Problems in nanobody design against a plasmid stabilization protein

The target is a plasmid stabilization protein from Sphingomonadaceae, possibly just one domain of it.

Target sequence: MRSLRISARAQAQLRKISAYIARESGHRGLADAFRRRLVQKGRRLASFPGTLGTARTDLGPDIRSTPVANYILIFRYTADTVDVLAVLHASCDTIAHFEAG

Starting nanobody: QVQLVETGGGLVQAGGSLRLSCAASGRSISDYNMAWFRQAPGTEREFVALISLLDYIQYADSVKGRFVISRDNDKNMAYLQMNSLKSEDTAIYYCGAVLLPGRTGTVTESEFAYWGQGTQVTVSS

Predicted starting complex, target first:
Amino acid sequence: MRSLRISARAQAQLRKISAYIARESGHRGLADAFRRRLVQKGRRLASFPGTLGTARTDLGPDIRSTPVANYILIFRYTADTVDVLAVLHASCDTIAHFEAG
Amino acid sequence: QVQLVETGGGLVQAGGSLRLSCAASGRSISDYNMAWFRQAPGTEREFVALISLLDYIQYADSVKGRFVISRDNDKNMAYLQMNSLKSEDTAIYYCGAVLLPGRTGTVTESEFAYWGQGTQVTVSS
């Protein structure tokens, strides 16, 4: 079983996302629920004996992605860890694939 | 929203060097994948170089070993150092930015959300 690590970049992104959700919904509880959902997803990635997610060689070697609600978790596997490297909005600033919505 | 402005283009002799700069404003580029594309008259915009948000770098085969992409997140700048320039490098060079490219992982023009106006590079023989 691998341990879960969350990078400084991903932690900063999580803080921004949590602030956004709390502000837009008016409910800190929804921001807390999102954070729990993301941590639970990370723990599932760490506990699975194989590899999960979609390979993202465009972002770097060994980089993978998986959705969490309307966000994408960017991570990698090492022998002993799952490193969460970034958390980004799934449709934000991607042009042709997501602008149709 | 991100605004991008390219500078550093000009006329240079074959074998020479130029450094292109891409100044970003509106948002920090630290979370962005940054790329350079180029377009010669009568052609489609072609990929030149990419530096990912995680600092992974890719080059088009035609420029490998001659061009160097870099970024300075503190200055909100991306750069393209172009060495050993050839006449076929003559084009308008565009800086592009995107938070997350498409699911294929292929670097194409359609994957980028923001573009600068471009800067002309002309290589004389």

The target's site spans helical residues including Arg9, Gln13 and Asp93, strand residues including Ile74, Leu85 and Leu88, and a loop running from Thr54 to Ile63. Both chains are numbered sequentially, without an antibody numbering scheme. Every swap is in the binder, and each candidate is built from and compared with the incumbent, the best design so far. However plausible they look, all structures and binding effects here are predictions, not measurements.

1. Problem: In CDR3, Ala113 grazes target Asp93. Does Ala113Ser compromise recognition of the target? Solution: No, predicted recognition is essentially unaffected, and the incumbent stays. Serine makes no lasting contact, so its hydroxyl apparently finds no useful partner.

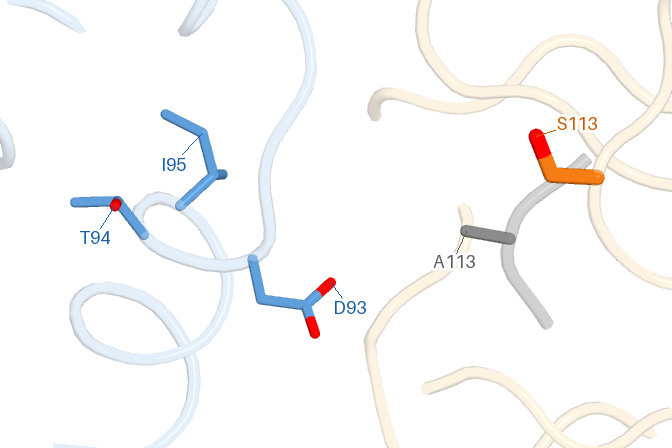
Ala113Ser near target Asp93, with the old side chain gray, the new one orange and target residues blue. Throughout, dashed lines are the polar contacts of just the one model drawn; the text goes by what most predictions agree on, which may be fewer bonds.

2. Problem: In CDR2, Leu53 rests against target Arg9 and hydrogen-bonds to it through its own backbone; Val98 has no regular contact. Does Leu53Gln/Val98Lys hurt binding? Solution: Yes, it hurts predicted binding, and the pair is dropped. No reliable pose emerges. Polar glutamine may suit the largely nonpolar surroundings poorly, but the lysine could also be responsible.

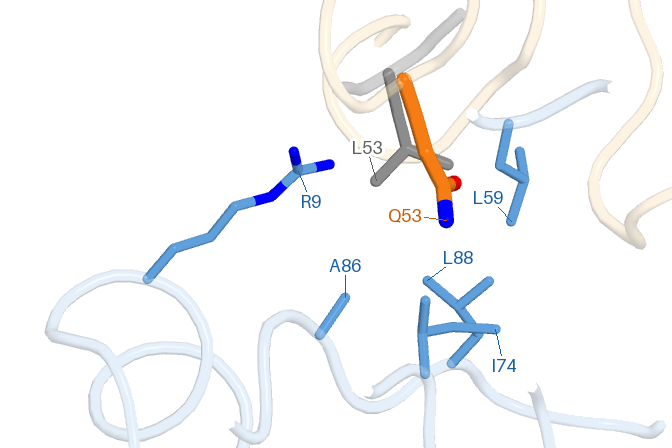
Leu53Gln among target Arg9, Leu59, Ile74, Ala86 and Leu88.

3. Problem: Leu99 brushes target Leu88 and Asp93. Identify the impact of Leu99Ser on binding strength. Solution: Predicted strength is about the same, so leucine stays. Serine skims target Ser91 and Asp93. Elsewhere, binder Leu53 reaches target Leu59, while binder Gln58 loses its hydrogen bond to the target Asp58 backbone. The leucine at 99 seems to contribute little.

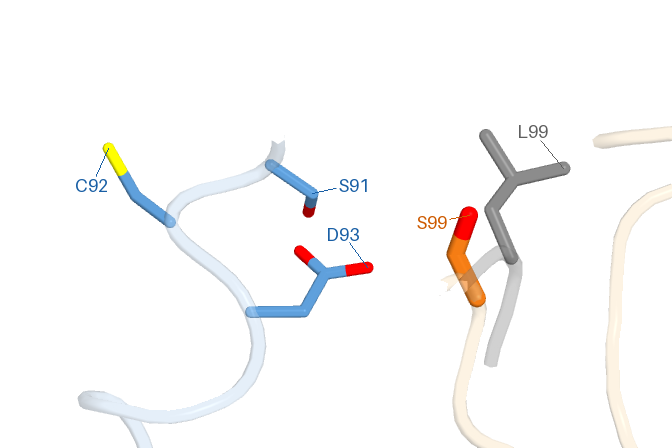
Leu99Ser beside target Ser91, Cys92 and Asp93.

4. Problem: Leu100 lies against target Ile72, the Gly102 backbone hydrogen-bonds to target Arg56, and Gly105 grazes target Asp58. Does Leu100Ala/Gly102Leu/Gly105Arg compromise recognition? Solution: Yes, predicted recognition is compromised, and the candidate is set aside. Its placement is uncertain. Trimming leucine may sacrifice hydrophobic contact, and replacing two glycines may strain CDR3, but these effects cannot be separated.

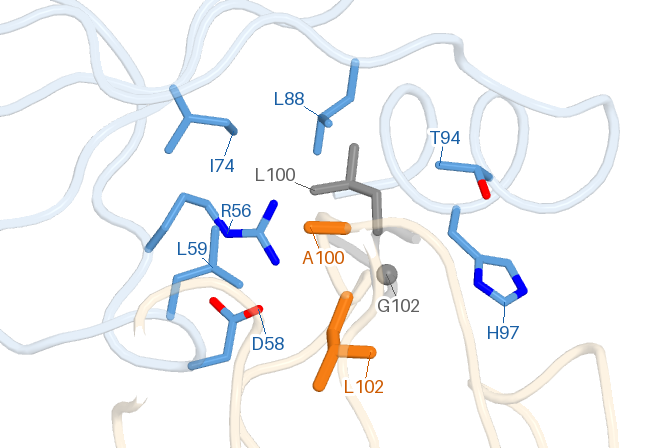
Leu100Ala/Gly102Leu near target Arg56, Asp58, Leu59 and Leu88.

5. Problem: In CDR1, Asp31 hydrogen-bonds to target Gln13. Does Asp31Ser hurt binding? Solution: Yes, predicted binding suffers, and aspartate stays. The complex cannot be modelled with confidence. Serine is shorter and neutral, so it probably reaches Gln13 less well and gives up attraction to nearby target Arg9.

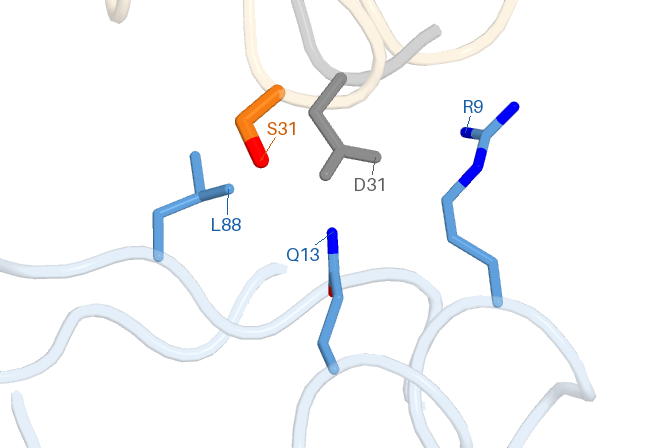
Asp31Ser beside target Arg9 and Gln13.

6. Problem: Tyr56 in CDR2 covers target Leu59, Gly60 and Pro61, while Gly105 lightly touches target Asp58. Identify the impact of Tyr56Thr/Gly105Glu. Solution: Predicted binding strength falls sharply, and neither swap is kept. No dependable pose is found. Threonine probably cannot cover the loop as a ring does, and glutamate may repel Asp58.

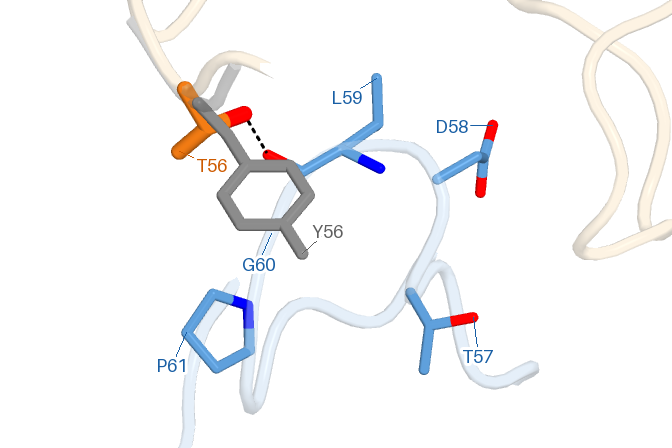
Tyr56Thr against target Leu59, Gly60 and Pro61.

7. Problem: Tyr32 grazes target Asp93, Leu53 meets target Arg9, and Pro101 contacts target Leu59 while its backbone bonds to target Arg56. Does Tyr32His/Leu53Phe/Pro101Phe compromise recognition? Solution: No, predicted recognition improves, making this the incumbent. Phe53 retains the Arg9 contacts and adds target Leu59, Ile74, Ala86 and Leu88. Phe101 keeps the Arg56 bond and leans on target Asp58. His32 makes no stable contact, and binder Gln58 loses its hydrogen bond. Filling a hydrophobic patch with Phe53 is a plausible explanation, though no swap is tested alone.

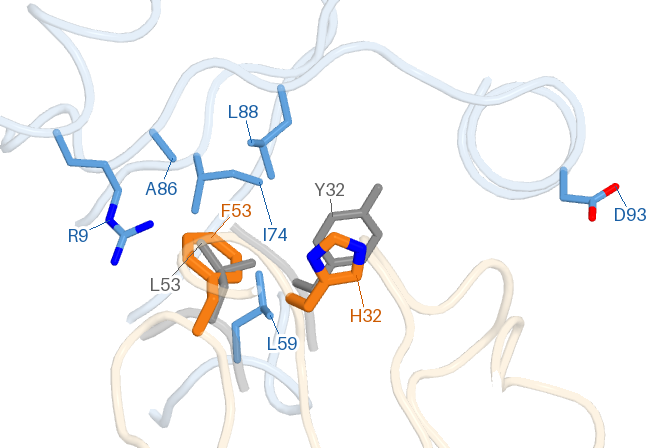
Leu53Phe and Tyr32His with target Arg9, Leu59, Ile74, Ala86, Leu88 and Asp93.

8. Problem: The Ser30 backbone bonds to target Arg9, Ser52 touches target Leu59 and hydrogen-bonds to its backbone, and Leu54 sits against target Ile63 and Leu85. Does Ser30Ala/Ser52Tyr/Leu54Phe hurt binding? Solution: Yes, predicted binding is far weaker, and the incumbent stands. The pose is unresolved; two bulkier CDR2 side chains may crowd a close fit.

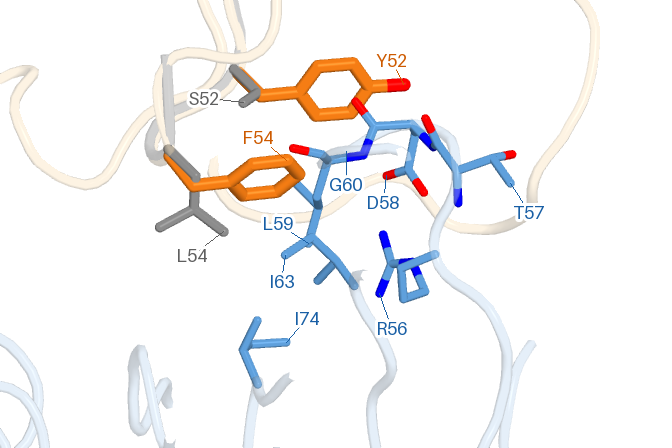
Leu54Phe and Ser52Tyr, laid onto the earlier design's pose, near target Leu59 and Ile63.

9. Problem: Thr104 in CDR3 has no consistent target contact. Identify the impact of Thr104Pro. Solution: Predicted binding strength increases, and proline joins the incumbent. The pose shifts, Pro104 nestles against target Thr54 and Arg56, and the binder's Gly105 backbone bonds to target Asp58. A compact, nonpolar side chain may let this turn settle closer.

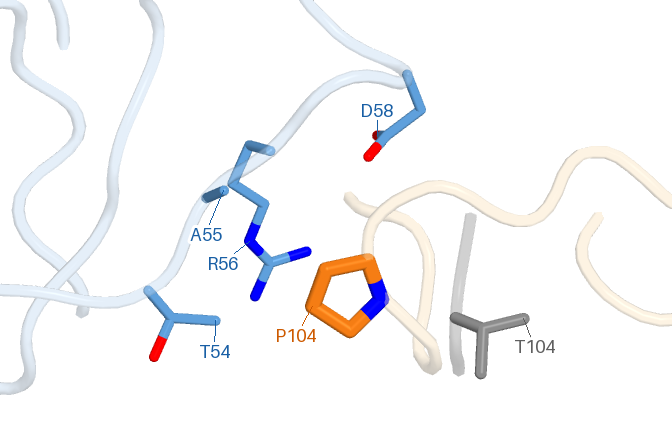
Thr104Pro beside target Thr54, Arg56 and Asp58.

10. Problem: Asp31 now forms a salt bridge with target Arg9 as well as bonding to Gln13. Leu50 brushes target Asp58, and Ser52 bonds to target Leu59. Does Asp31Ser/Leu50Ile/Ser52Tyr compromise recognition? Solution: Yes, severely in the prediction, and the candidate is discarded. No trustworthy pose results. Asp31Ser is already unfavorable alone, and tyrosine at 52 may add crowding.

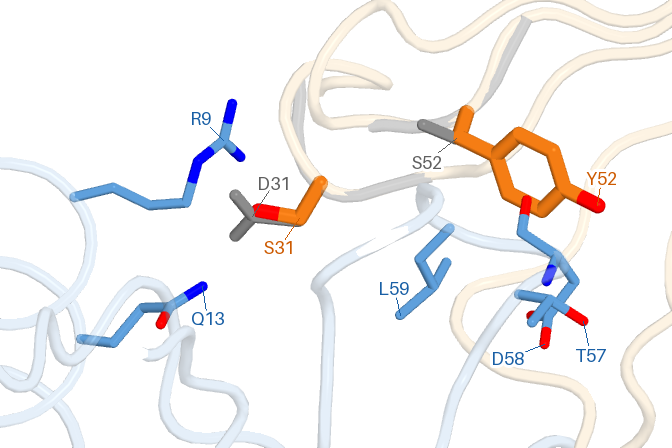
Asp31Ser and Ser52Tyr, overlaid on the earlier design's pose, near target Arg9, Gln13 and Leu59.

11. Problem: Ser52 bonds to target Leu59, Pro104 contacts target Thr54 and Arg56, and Thr106 has no persistent contact. Does Ser52Asp/Pro104Asp/Thr106Ala hurt binding? Solution: Yes, predicted binding drops steeply, so the incumbent remains. The binder cannot be placed reliably. Two new carboxylates near target Asp58 may be repelled, and aspartate cannot normally donate a hydrogen bond as serine can.

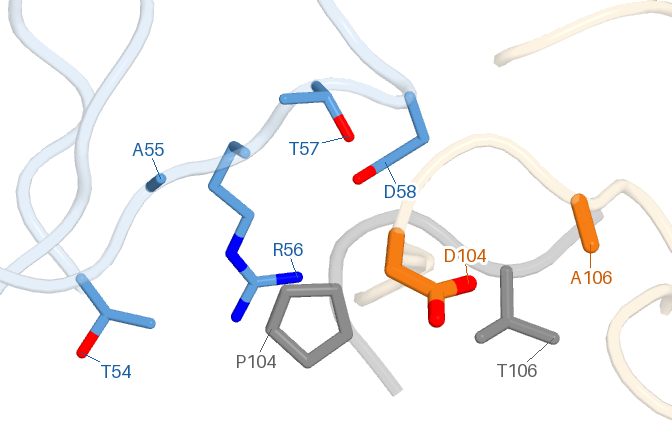
Pro104Asp/Thr106Ala, set on the earlier design's pose, near target Thr54, Arg56 and Asp58.

12. Problem: Ser30 and Phe101 bond through their backbones to target Arg9 and Arg56 respectively, and Phe101 also leans on target Asp58. Identify the impact of Ser30Lys/Phe101His. Solution: Predicted binding strength decreases, and both swaps are dropped. Those contacts survive, and His101 adds a hydrogen bond to Asp58. However, Lys30 approaches target Lys16, the pose moves, and binder Gly105 loses its bond. Repulsion between the lysines may contribute.

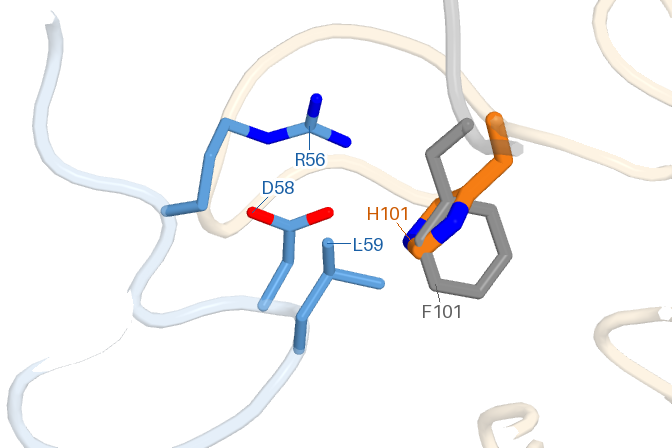
Phe101His beside target Arg56, Asp58 and Leu59.

13. Problem: Ser52 still touches target Leu59 and bonds to its backbone. Does Ser52Thr compromise recognition? Solution: No, predicted recognition is about the same, and serine stays. Threonine preserves both interactions, suggesting that a small hydroxyl side chain suffices. In a shifted pose, binder Arg27 meets target Ile95 and binder Phe101 meets target Leu59, but the Gly105 bond disappears.

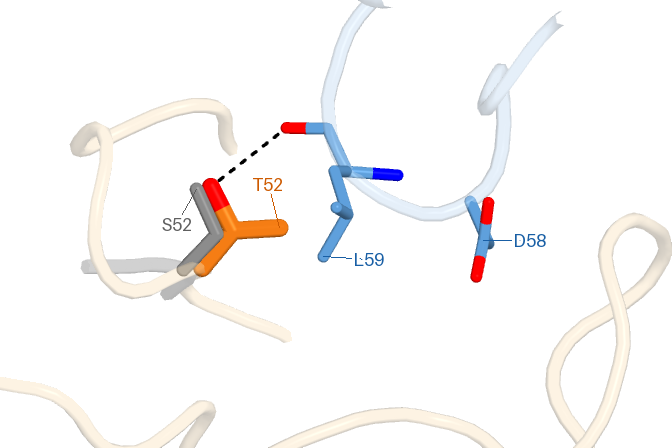
Ser52Thr next to target Asp58 and Leu59.

14. Problem: Leu99 skims target Leu88 and Phe98, and Thr106 makes no regular contact. Does Leu99Met/Thr106Val hurt binding? Solution: No, it helps predicted binding, and both swaps are carried forward. Met99 only grazes Leu88, Val106 has no lasting partner, and the pose shifts, taking binder Phe53 off target Ile74. These contacts do not explain the gain.

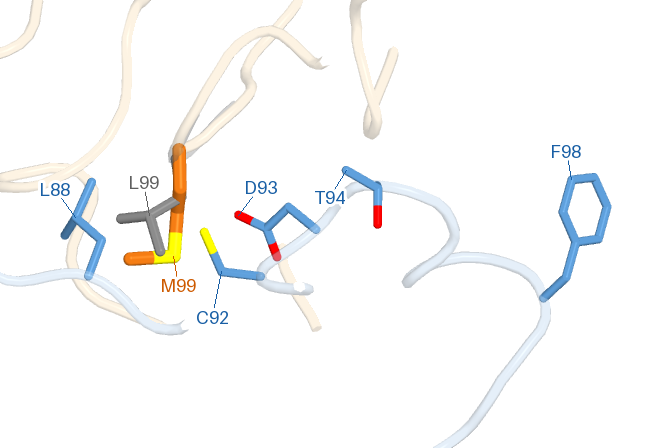
Leu99Met near target Leu88, Asp93 and Phe98.

15. Problem: Gly102 no longer holds a consistent target contact. Identify the impact of Gly102His. Solution: Predicted binding strength increases, giving a new incumbent. Histidine finds no steady partner either, but binder Leu100 leaves target Arg56 for Ala90 and gains a backbone hydrogen bond to target Asp93. The benefit is probably indirect, through the shape of CDR3.

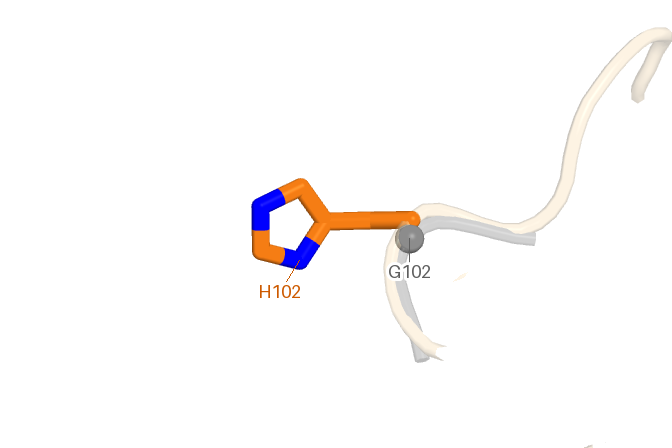
Gly102His, with no target residue close enough to be drawn.

16. Problem: Tyr56 still lies across target Leu59, Gly60 and Pro61. Does Tyr56Asp compromise recognition? Solution: Yes, predicted recognition is greatly compromised, and tyrosine stays. The model yields no convincing pose. Aspartate, like threonine earlier, lacks the broad ring that probably suits this nonpolar stretch, and its charge would be costly to bury.

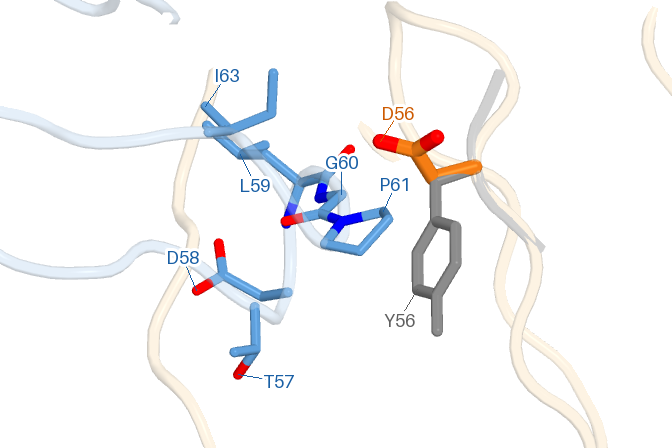
Tyr56Asp, placed on the earlier design's pose, beside target Leu59, Gly60 and Pro61.

17. Problem: Pro104 rests against target Thr54 and Arg56. Does Pro104Ala hurt binding? Solution: No, predicted binding is essentially unchanged, and proline is retained. Alanine keeps only the Arg56 contact, while binder Val107 gains one with target Asp58. Being small and nonpolar may matter more here than proline's rigidity.

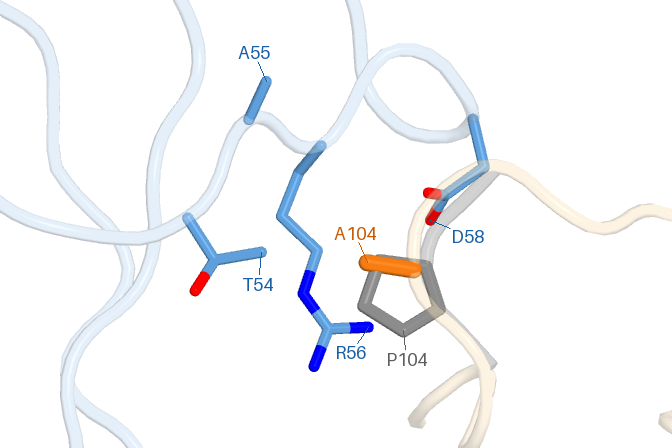
Pro104Ala beside target Thr54 and Arg56.

18. Problem: The Ser30 backbone bonds to target Arg9, Leu50 grazes target Asp58, and Leu54 contacts target Ile63 and Leu85. Identify the impact of Ser30Asp/Leu50Pro/Leu54Tyr. Solution: Predicted binding strength decreases greatly, and the incumbent holds. Asp30 and Tyr54 keep their predecessors' contacts, whereas Pro50 loses touch. Binder Phe53 trades target Leu88 for Ile74, and binder Phe101 and Val107 gain target Leu59 and Asp58 respectively. Such changes hardly explain the loss; proline may distort the strand leading into CDR2.

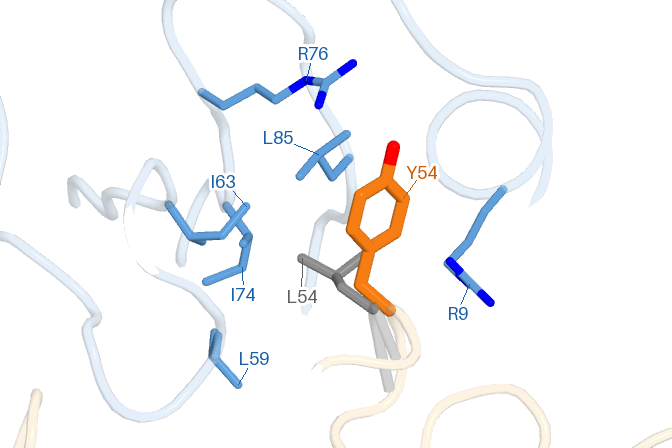
Leu54Tyr near target Leu59, Ile63 and Leu85.

The best design overall is candidate 15, carrying Tyr32His/Leu53Phe/Leu99Met/Pro101Phe/Gly102His/Thr104Pro/Thr106Val. It is predicted to bind far better than the starting nanobody, with a confidently modelled interface.

Final sequence: QVQLVETGGGLVQAGGSLRLSCAASGRSISDHNMAWFRQAPGTEREFVALISFLDYIQYADSVKGRFVISRDNDKNMAYLQMNSLKSEDTAIYYCGAVMLFHRPGVVTESEFAYWGQGTQVTVSS

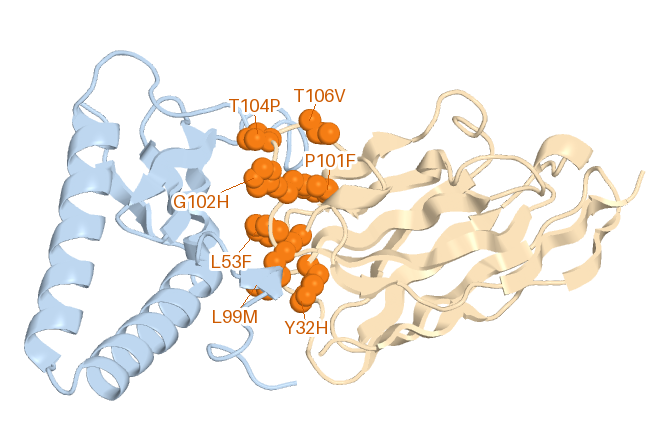
The whole final complex, with the target pale blue, the binder pale orange and side chains that differ from the start as orange spheres.

What does this target want from a binder? The predictions favor an acidic residue at binder position 31, facing target Arg9 and Gln13, and a small hydroxyl side chain at 52, bonding to the target Leu59 backbone. They favor nonpolar coverage from CDR2: Phe53 over target Leu59, Ala86 and Leu88, Leu54 against Ile63 and Leu85, and Tyr56 across the target loop from Leu59 to Pro61.

In CDR3, the favored design sets Met99 against target Cys92 and Asp93, Leu100 against Leu88 and Ala90, and Phe101 against Asp58, with proline or alanine at binder 104 beside target Arg56. Backbone hydrogen bonds tie this loop to target Arg56, Asp58 and Asp93, and His102 appears to help indirectly. At the edge, binder Arg27 forms a salt bridge with target Glu99.

The predictions most clearly disfavor serine at binder 31 and aspartate in place of Tyr56. On weaker evidence from combined swaps, they also argue against bulk or charge at 52, aromatic rings at 54, proline at 50, lysine at 30, and new acidic side chains near target Asp58.